The starting design was a 64-residue helical minibinder directed at a DUF188 domain-containing protein from Bacillota, and it lay with its first two helices against a mostly helical face of that target.

Target sequence: MMIFIDGDSCPVIKNTIKIAKENNIETTIVKDYNHQLNIDYGNIVTVSQEPDAADIYILNNISKKDILVTNDIGLASIALSKKAKVIGFSGNIINNNNIDFLLFNRHINKLNRKNNIFNTRIKKRNKNDDLTFEKSLYKLISEA

Starting binder sequence: SEEEEFINEGIERARRLKKTMPKEAARIVRLLLRYVKLYMKDKELKRKFIKELEKLKKEVEAFQ

Backbone model:
Amino acid sequence: MMIFIDGDSCPVIKNTIKIAKENNIETTIVKDYNHQLNIDYGNIVTVSQEPDAADIYILNNISKKDILVTNDIGLASIALSKKAKVIGFSGNIINNNNIDFLLFNRHINKLNRKNNIFNTRIKKRNKNDDLTFEKSLYKLISEA
Amino acid sequence: SEEEEFINEGIERARRLKKTMPKEAARIVRLLLRYVKLYMKDKELKRKFIKELEKLKKEVEAFQ
């Protein structure tokens, strides 16, 4: 089992490394050449600054039952087709059962926002997002 | 092959999304196209998928 992260876009790198280190899980953080990253655990892979270079590296190296940490639904969909596990930055587990629904809800929410001024749905990162992410990641690791 | 399988699944998802979520469809197509160009070893399948993905890319662009 290996955890993959795009080091240039992920806000939960340290949270992930903490849990991975405690559980002896290999972690690969992929970054471009200009990004400075100071970590005490895990493998750092440096890729070119070409668009998507980190994501393509991840897709080529991720295997069945590995874990991808991402909010990129496009990347997530391809990783799921490779039978990897996917977790978002807020601890939401992305799988084949919910990914099409998540895409559809994004579209519907966009339409509802335009056509319905009484929509009081508030989406904001709450301060429990880190705790939720860590619990969900630990659950994915434990289910291996 | 497992490689063919995940590429075909990605293509099919992008086709389903191209009208309603063209930006997400474009993201999938771009990633698959770059993966195929860089890492697919079977030259015949590589050429076939590049042709299919380039066509799909243009279709998605029409909805953006």

From helix 1, binder F6 rested on target I78, S81 and K82, while R13 and R16 formed salt bridges with target D100. From helix 2, binder I28, L31 and L32 gathered around target I78, R27, R30 and R34 paired with target D52, and Y35 and Y39 lay near target N60. All structures and binding outcomes described here came from computation, not from experiment.

Design 1 introduced M21F/L32A where binder M21 had touched target H107 and L32 had touched target I78. Predicted binding became much looser. F21 reached target L103, F104 and H107, but A32 hardly met I78, and binder R13 exchanged its salt bridge for hydrogen bonds. The added aromatic contact apparently could not offset these losses.

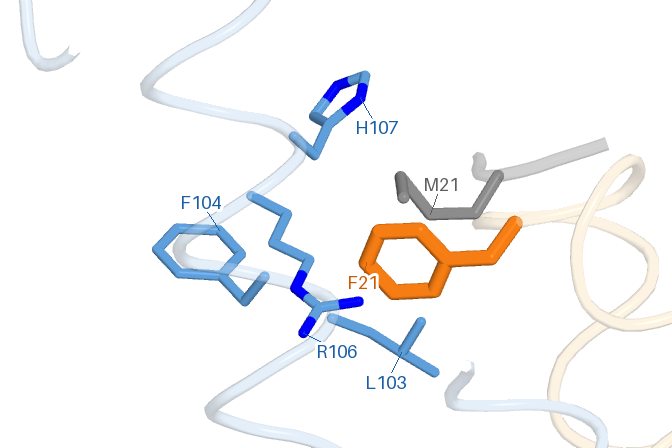
M21F beside target L103, F104 and H107, with the old side chain gray, the new one orange and target residues blue. Each close-up shows one of several predicted models, with close polar atoms joined by dashes; the text counts only contacts that most of the models share.

Design 2 applied F6W/E9K to the starting design, changing the ring on target I78, S81 and K82 and a glutamate hydrogen-bonded to S81. In the model, it appeared a stronger binder and became the current lead. W6 kept the same partners, whereas K9 only grazed the target. The larger indole may have covered the patch better, although neither mutation was tested alone.

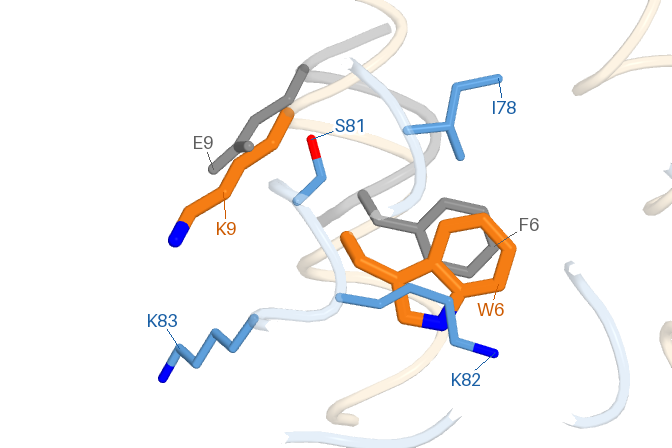
F6W/E9K with target I78, S81, K82 and K83.

In design 3, I28V/Y35G altered binder residues lying on target I78 and on target L59 and N60, respectively. Predicted affinity fell sharply. V28 still reached I78, but G35 left its patch nearly bare. Losing the ring, and placing a flexible glycine within a helix, offered a likely explanation.

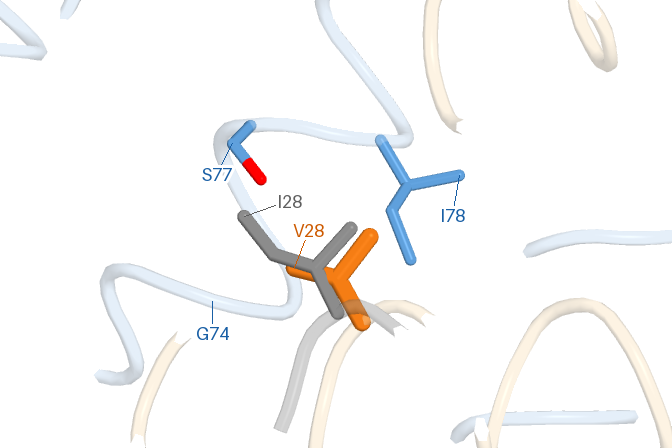
I28V with target G74, S77 and I78.

Design 4 carried R16A/L31N. Binder R16 had paired with target D100, and L31 had nestled among target D52, I56, L75 and I78. Computationally, it compared very unfavorably with the current lead. No reliable binding arrangement emerged, so new contacts could not be assigned. A polar amide plausibly suited the largely nonpolar L31 site poorly.

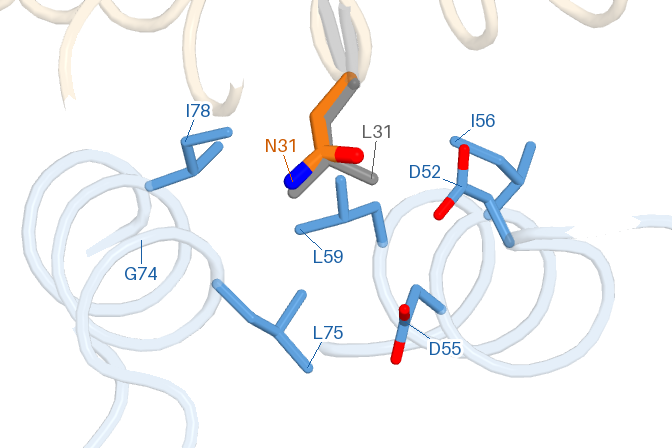
L31N, overlaid on the lead's pose, with target D52, I56, L75 and I78.

Design 5 combined K9F/G10H/M21I/R30T. Binder K9 and G10 had skimmed target S81, M21 had touched target L103 and H107, and R30 had paired with target D52. The predicted verdict was much worse binding. The complex could not be modelled with confidence, leaving the responsible mutation unknown.

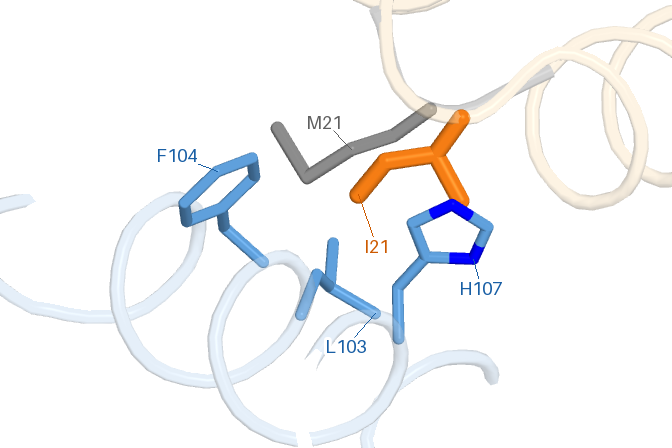
M21I with target L103, F104 and H107.

Design 6 introduced W6F/G10Q, restoring the original ring over target I78, S81 and K82 and replacing the glycine beside S81. The model indicated far looser binding. Q10 hydrogen-bonded to target S77 and F6 kept its partners, but binder I28 lost target I78 and L31 lost target L75. Disturbed helix 2 packing may have outweighed the new bonds.

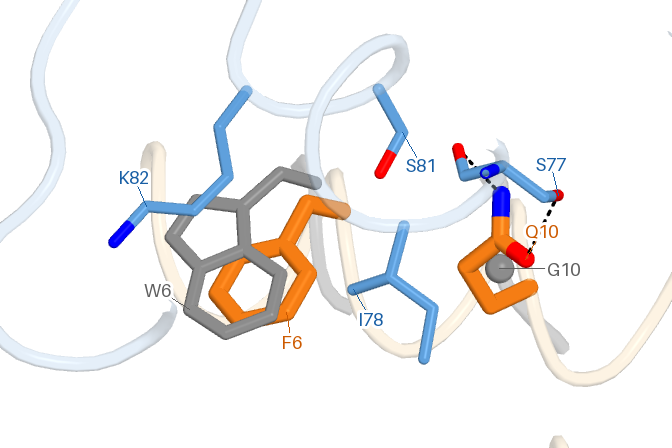
W6F/G10Q with target S77, I78, S81 and K82.

Design 7 contained W6Y/K23R/I28H/Y39S. Binder W6 and I28 had shared target I78, K23 had sat against the similarly charged target K110, and Y39 had covered target I56 and N60. The modelled variant seemed a much weaker binder. Neither Y6 nor H28 reached I78, S39 offered only a hydrogen bond to N60, and R23 preserved the charge conflict. Reduced nonpolar contact was the probable cause.

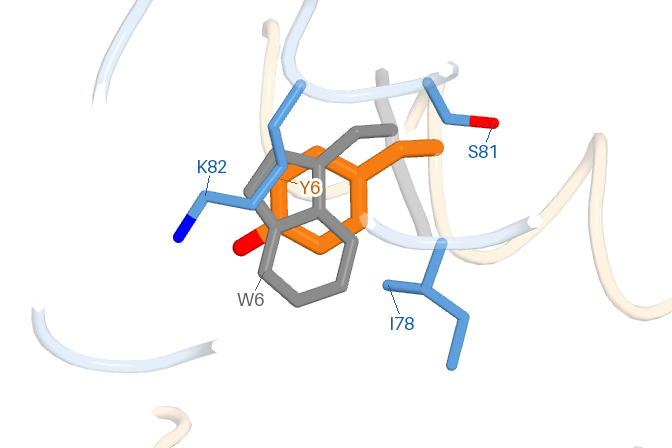
W6Y with target I78, S81 and K82.

In design 8, W6A/E24L changed the tryptophan over target I78, S81 and K82 and a glutamate resting on target L103. Predicted affinity dropped steeply. L24 added contact with target I73, but A6 fell short of I78, again suggesting that this surface needed a large side chain at binder position 6.

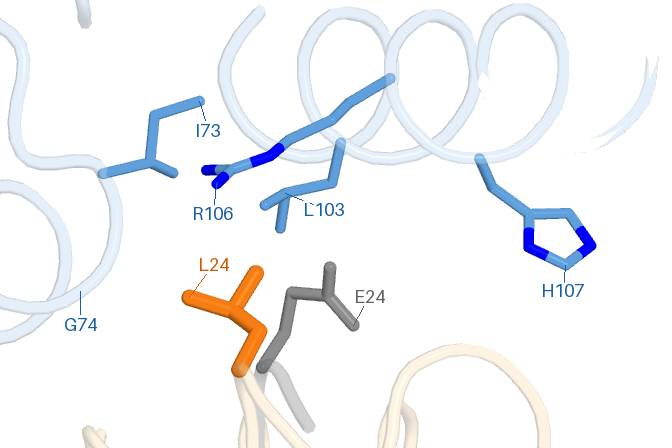
E24L with target I73, L103 and H107.

Design 9 carried R16G/T20E/M21Q/R30Q. Binder R16 and R30 had formed salt bridges with target D100 and D52, T20 had brushed target H107, and M21 had lain on target L103 and H107. Its computed binding compared favorably with that of the current lead, which it replaced. Q21 settled on target F104 and Q30 hydrogen-bonded to D52, while G16 and E20 made little contact. Binder Y35 and Y39 gained target I56 and Y57, respectively. The two salt bridges thus seemed dispensable, and a better overall fit may have explained the gain.

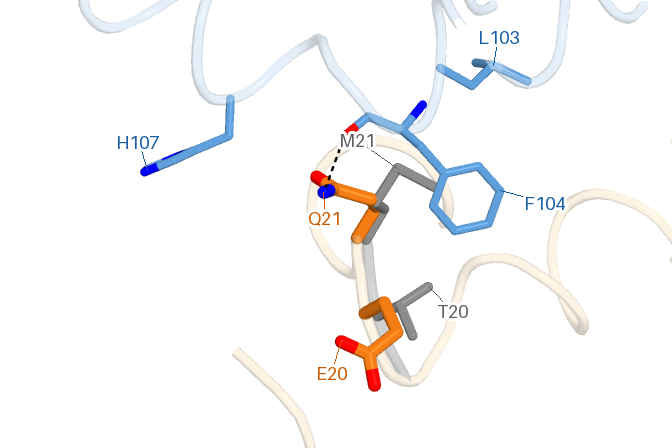
M21Q/T20E with target L103, F104 and H107.

Design 10 tested R13F/R34M. Binder R13 had paired with target D100 and touched S77 and L103, while R34 had engaged the target's P51 backbone, D52 and I56. Binding was predicted to worsen. F13 lay on target S77, I99 and L103, M34 retained only I56, and binder Q30 lost its bond to D52. Nonpolar packing seemingly did not repay the combined loss of polar contacts.

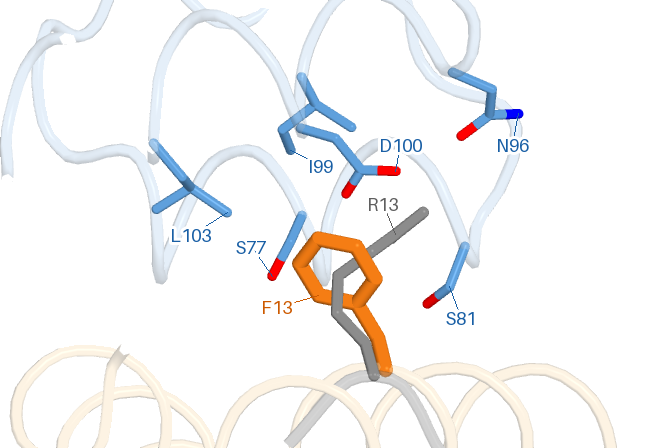
R13F with target S77, I99, D100 and L103.

Design 11 introduced I28V/Q30M/L31N/Y35F along helix 2, whose original residues had met target G74 and I78, D52, the L75/I78 patch, and I56, L59 and N60, respectively. Much looser binding was predicted. As in design 4, no dependable pose was found, which cast suspicion on the shared L31N without isolating it.

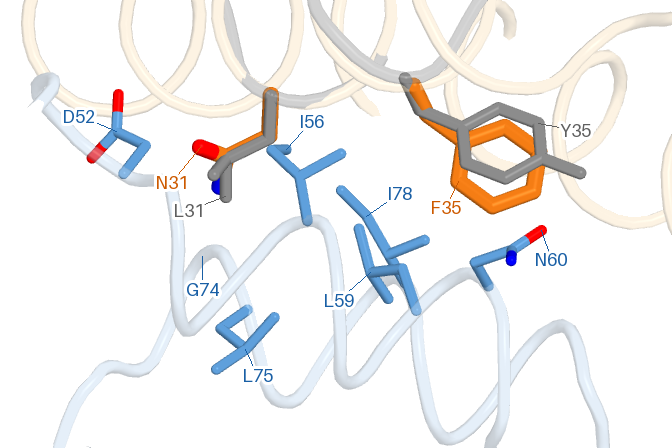
L31N/Y35F, overlaid on the lead's pose, with target I56, L59, N60, L75 and I78.

Design 12 contained R27E/R34N. Binder R27 had bridged target D52, D55 and D72, and R34 had contacted target P51, D52 and I56. In the model, it looked a far weaker binder. E27 paired with target R106 instead, N34 touched only I56, and binder Q30 released D52. Reversing the charge that faced the aspartate cluster was probably the main cost.

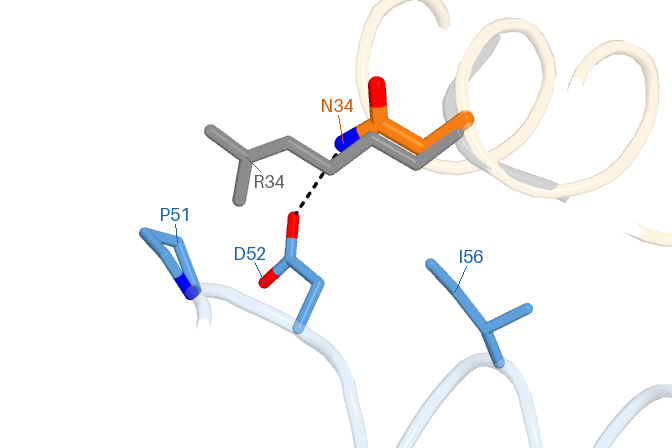
R34N with target P51, D52 and I56.

In design 13, G10Q/R34G replaced the glycine near target S81 and the arginine on target P51, D52 and I56. Predicted affinity rose, making this the current lead. Q10 hydrogen-bonded to the side chain and backbone of target S77 and lay against I78 and S81, and binder R13 also bonded to S77. G34 made almost no contact, so R34 appeared nonessential. Q10 was the likelier source of the gain, but design 6 suggested that any benefit depended on context, perhaps including W6.

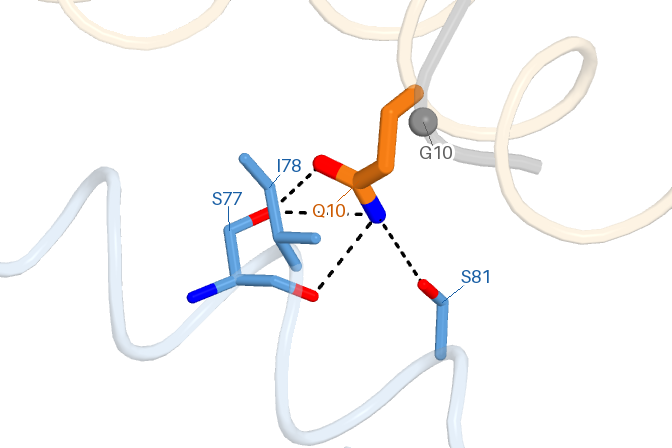
G10Q with target S77, I78 and S81.

Design 14 carried G16Y/L31K. Binder G16 had scarcely reached target F104, whereas L31 had sat against target D52, L75 and I78. Its computed binding was far inferior to the current lead's. No trustworthy pose resulted. Despite nearby aspartates, lysine probably suited position 31 no better than asparagine, though Y16 may also have interfered.

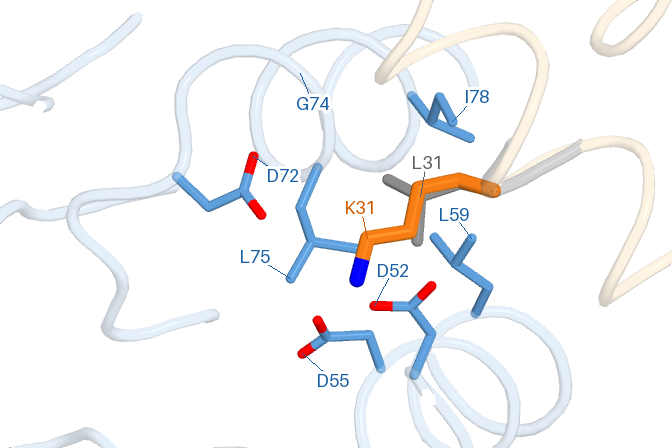
L31K, overlaid on the lead's pose, with target D52, D55, D72, L75 and I78.

Design 15 tested L17Y/Y35W, enlarging binder residues that had rested on target L103 and F104 and on target L59 and N60. The predicted verdict was markedly worse binding. Both kept their partners, Y17 hydrogen-bonded to target D100, and W35 bonded to N60 and reached target I56. Binder R13 and Y39, however, lost target L103 and Y57. Crowding was possible, but the contacts did not explain so large a decline.

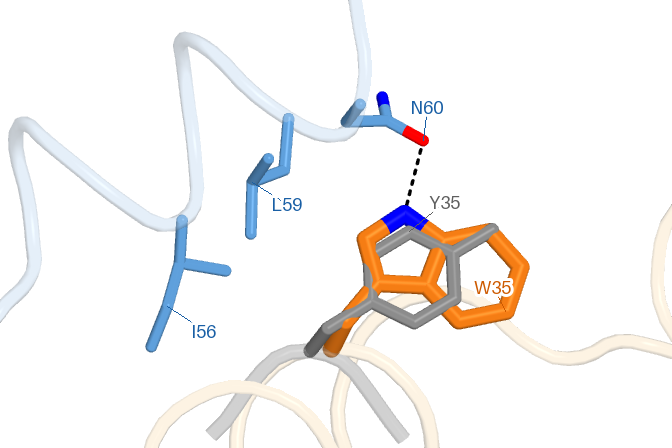
Y35W with target I56, L59 and N60.

Design 16 introduced L17F/E20V/Q30M/G34D. Binder L17 had lain on target L103 and F104, Q30 had bonded to target D52, and E20 and G34 had grazed target R106 and I56. Modelled binding loosened greatly. No credible complex was obtained. Bulk at position 17 or an added acid near D52 might have contributed.

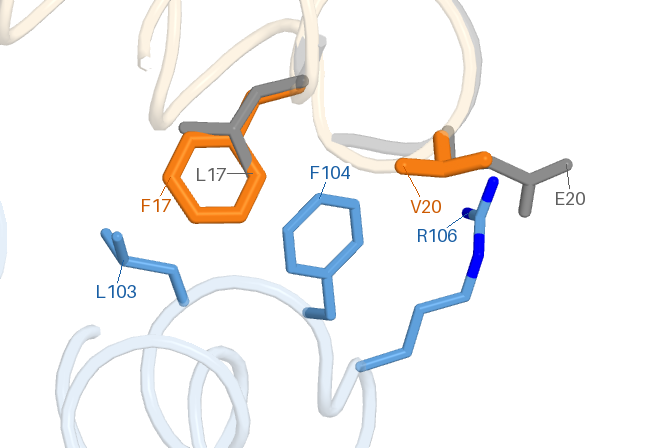
L17F/E20V, overlaid on the lead's pose, with target L103, F104 and R106.

Design 17 contained Q10E/G16R, changing the glutamine bonded to target S77 and the glycine near target F104. As modelled, it seemed about equivalent as a binder, and the current lead was retained. E10 hydrogen-bonded to target S77 and S81 with similar packing, apparently standing in for glutamine. R16 did not recover its original salt bridge.

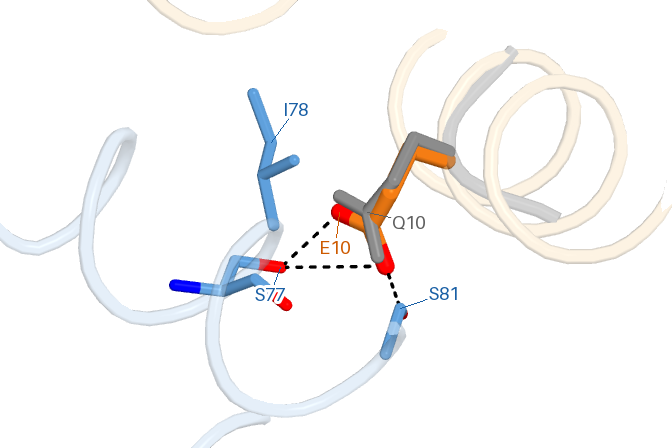
Q10E with target S77, I78 and S81.

In design 18, Q10E/E20L/L45V/K48R altered the same glutamine on target S77, a glutamate just reaching target R106, and two helix 3 residues without stable target contacts. Predicted affinity held roughly steady, and the mutations were not kept. E10 again bonded to both serines, L20 touched target F104 without evident benefit, and V45 and R48 remained uninvolved.

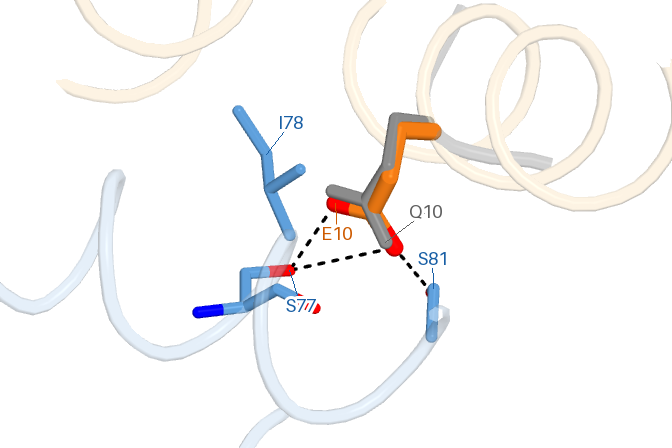
Q10E in design 18, with target S77, I78 and S81.

The best overall was design 13, carrying F6W/E9K/G10Q/R16G/T20E/M21Q/R30Q/R34G. It was predicted to bind far better than the starting design, through a confidently modelled interface.

Final binder sequence: SEEEEWINKQIERARGLKKEQPKEAARIVQLLLGYVKLYMKDKELKRKFIKELEKLKKEVEAFQ

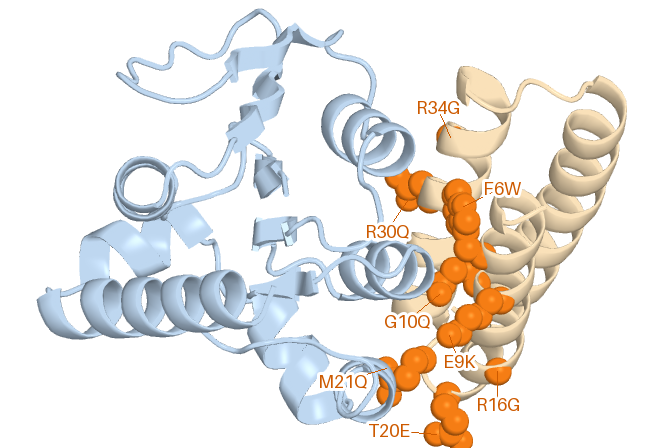
The whole final complex, with the target pale blue, the binder pale orange and side chains differing from the start shown as orange spheres.

Although mutations were always tested in groups, the predictions favored a binder that enclosed target I78 and its neighbors with nonpolar side chains: tryptophan at position 6, isoleucine at 28 and leucines at 31 and 32. On either side, they favored leucine at 17 against target L103 and F104, and tyrosines at 35 and 39 over target I56, Y57, L59 and N60. The preferred polar contacts were arginine at 27 facing target D52, D55 and D72, arginine at 13 facing target D100, and glutamine or glutamate at 10 bonding to target S77. Glutamines at 21 and 30 accompanied a predicted gain, while positions 16 and 20 were comparatively permissive and R34 could be spared. The predictions argued against polar or charged residues at 31, an acid at 27, smaller side chains around target I78, aromatic rings at 17, and either removing or enlarging the ring at 35.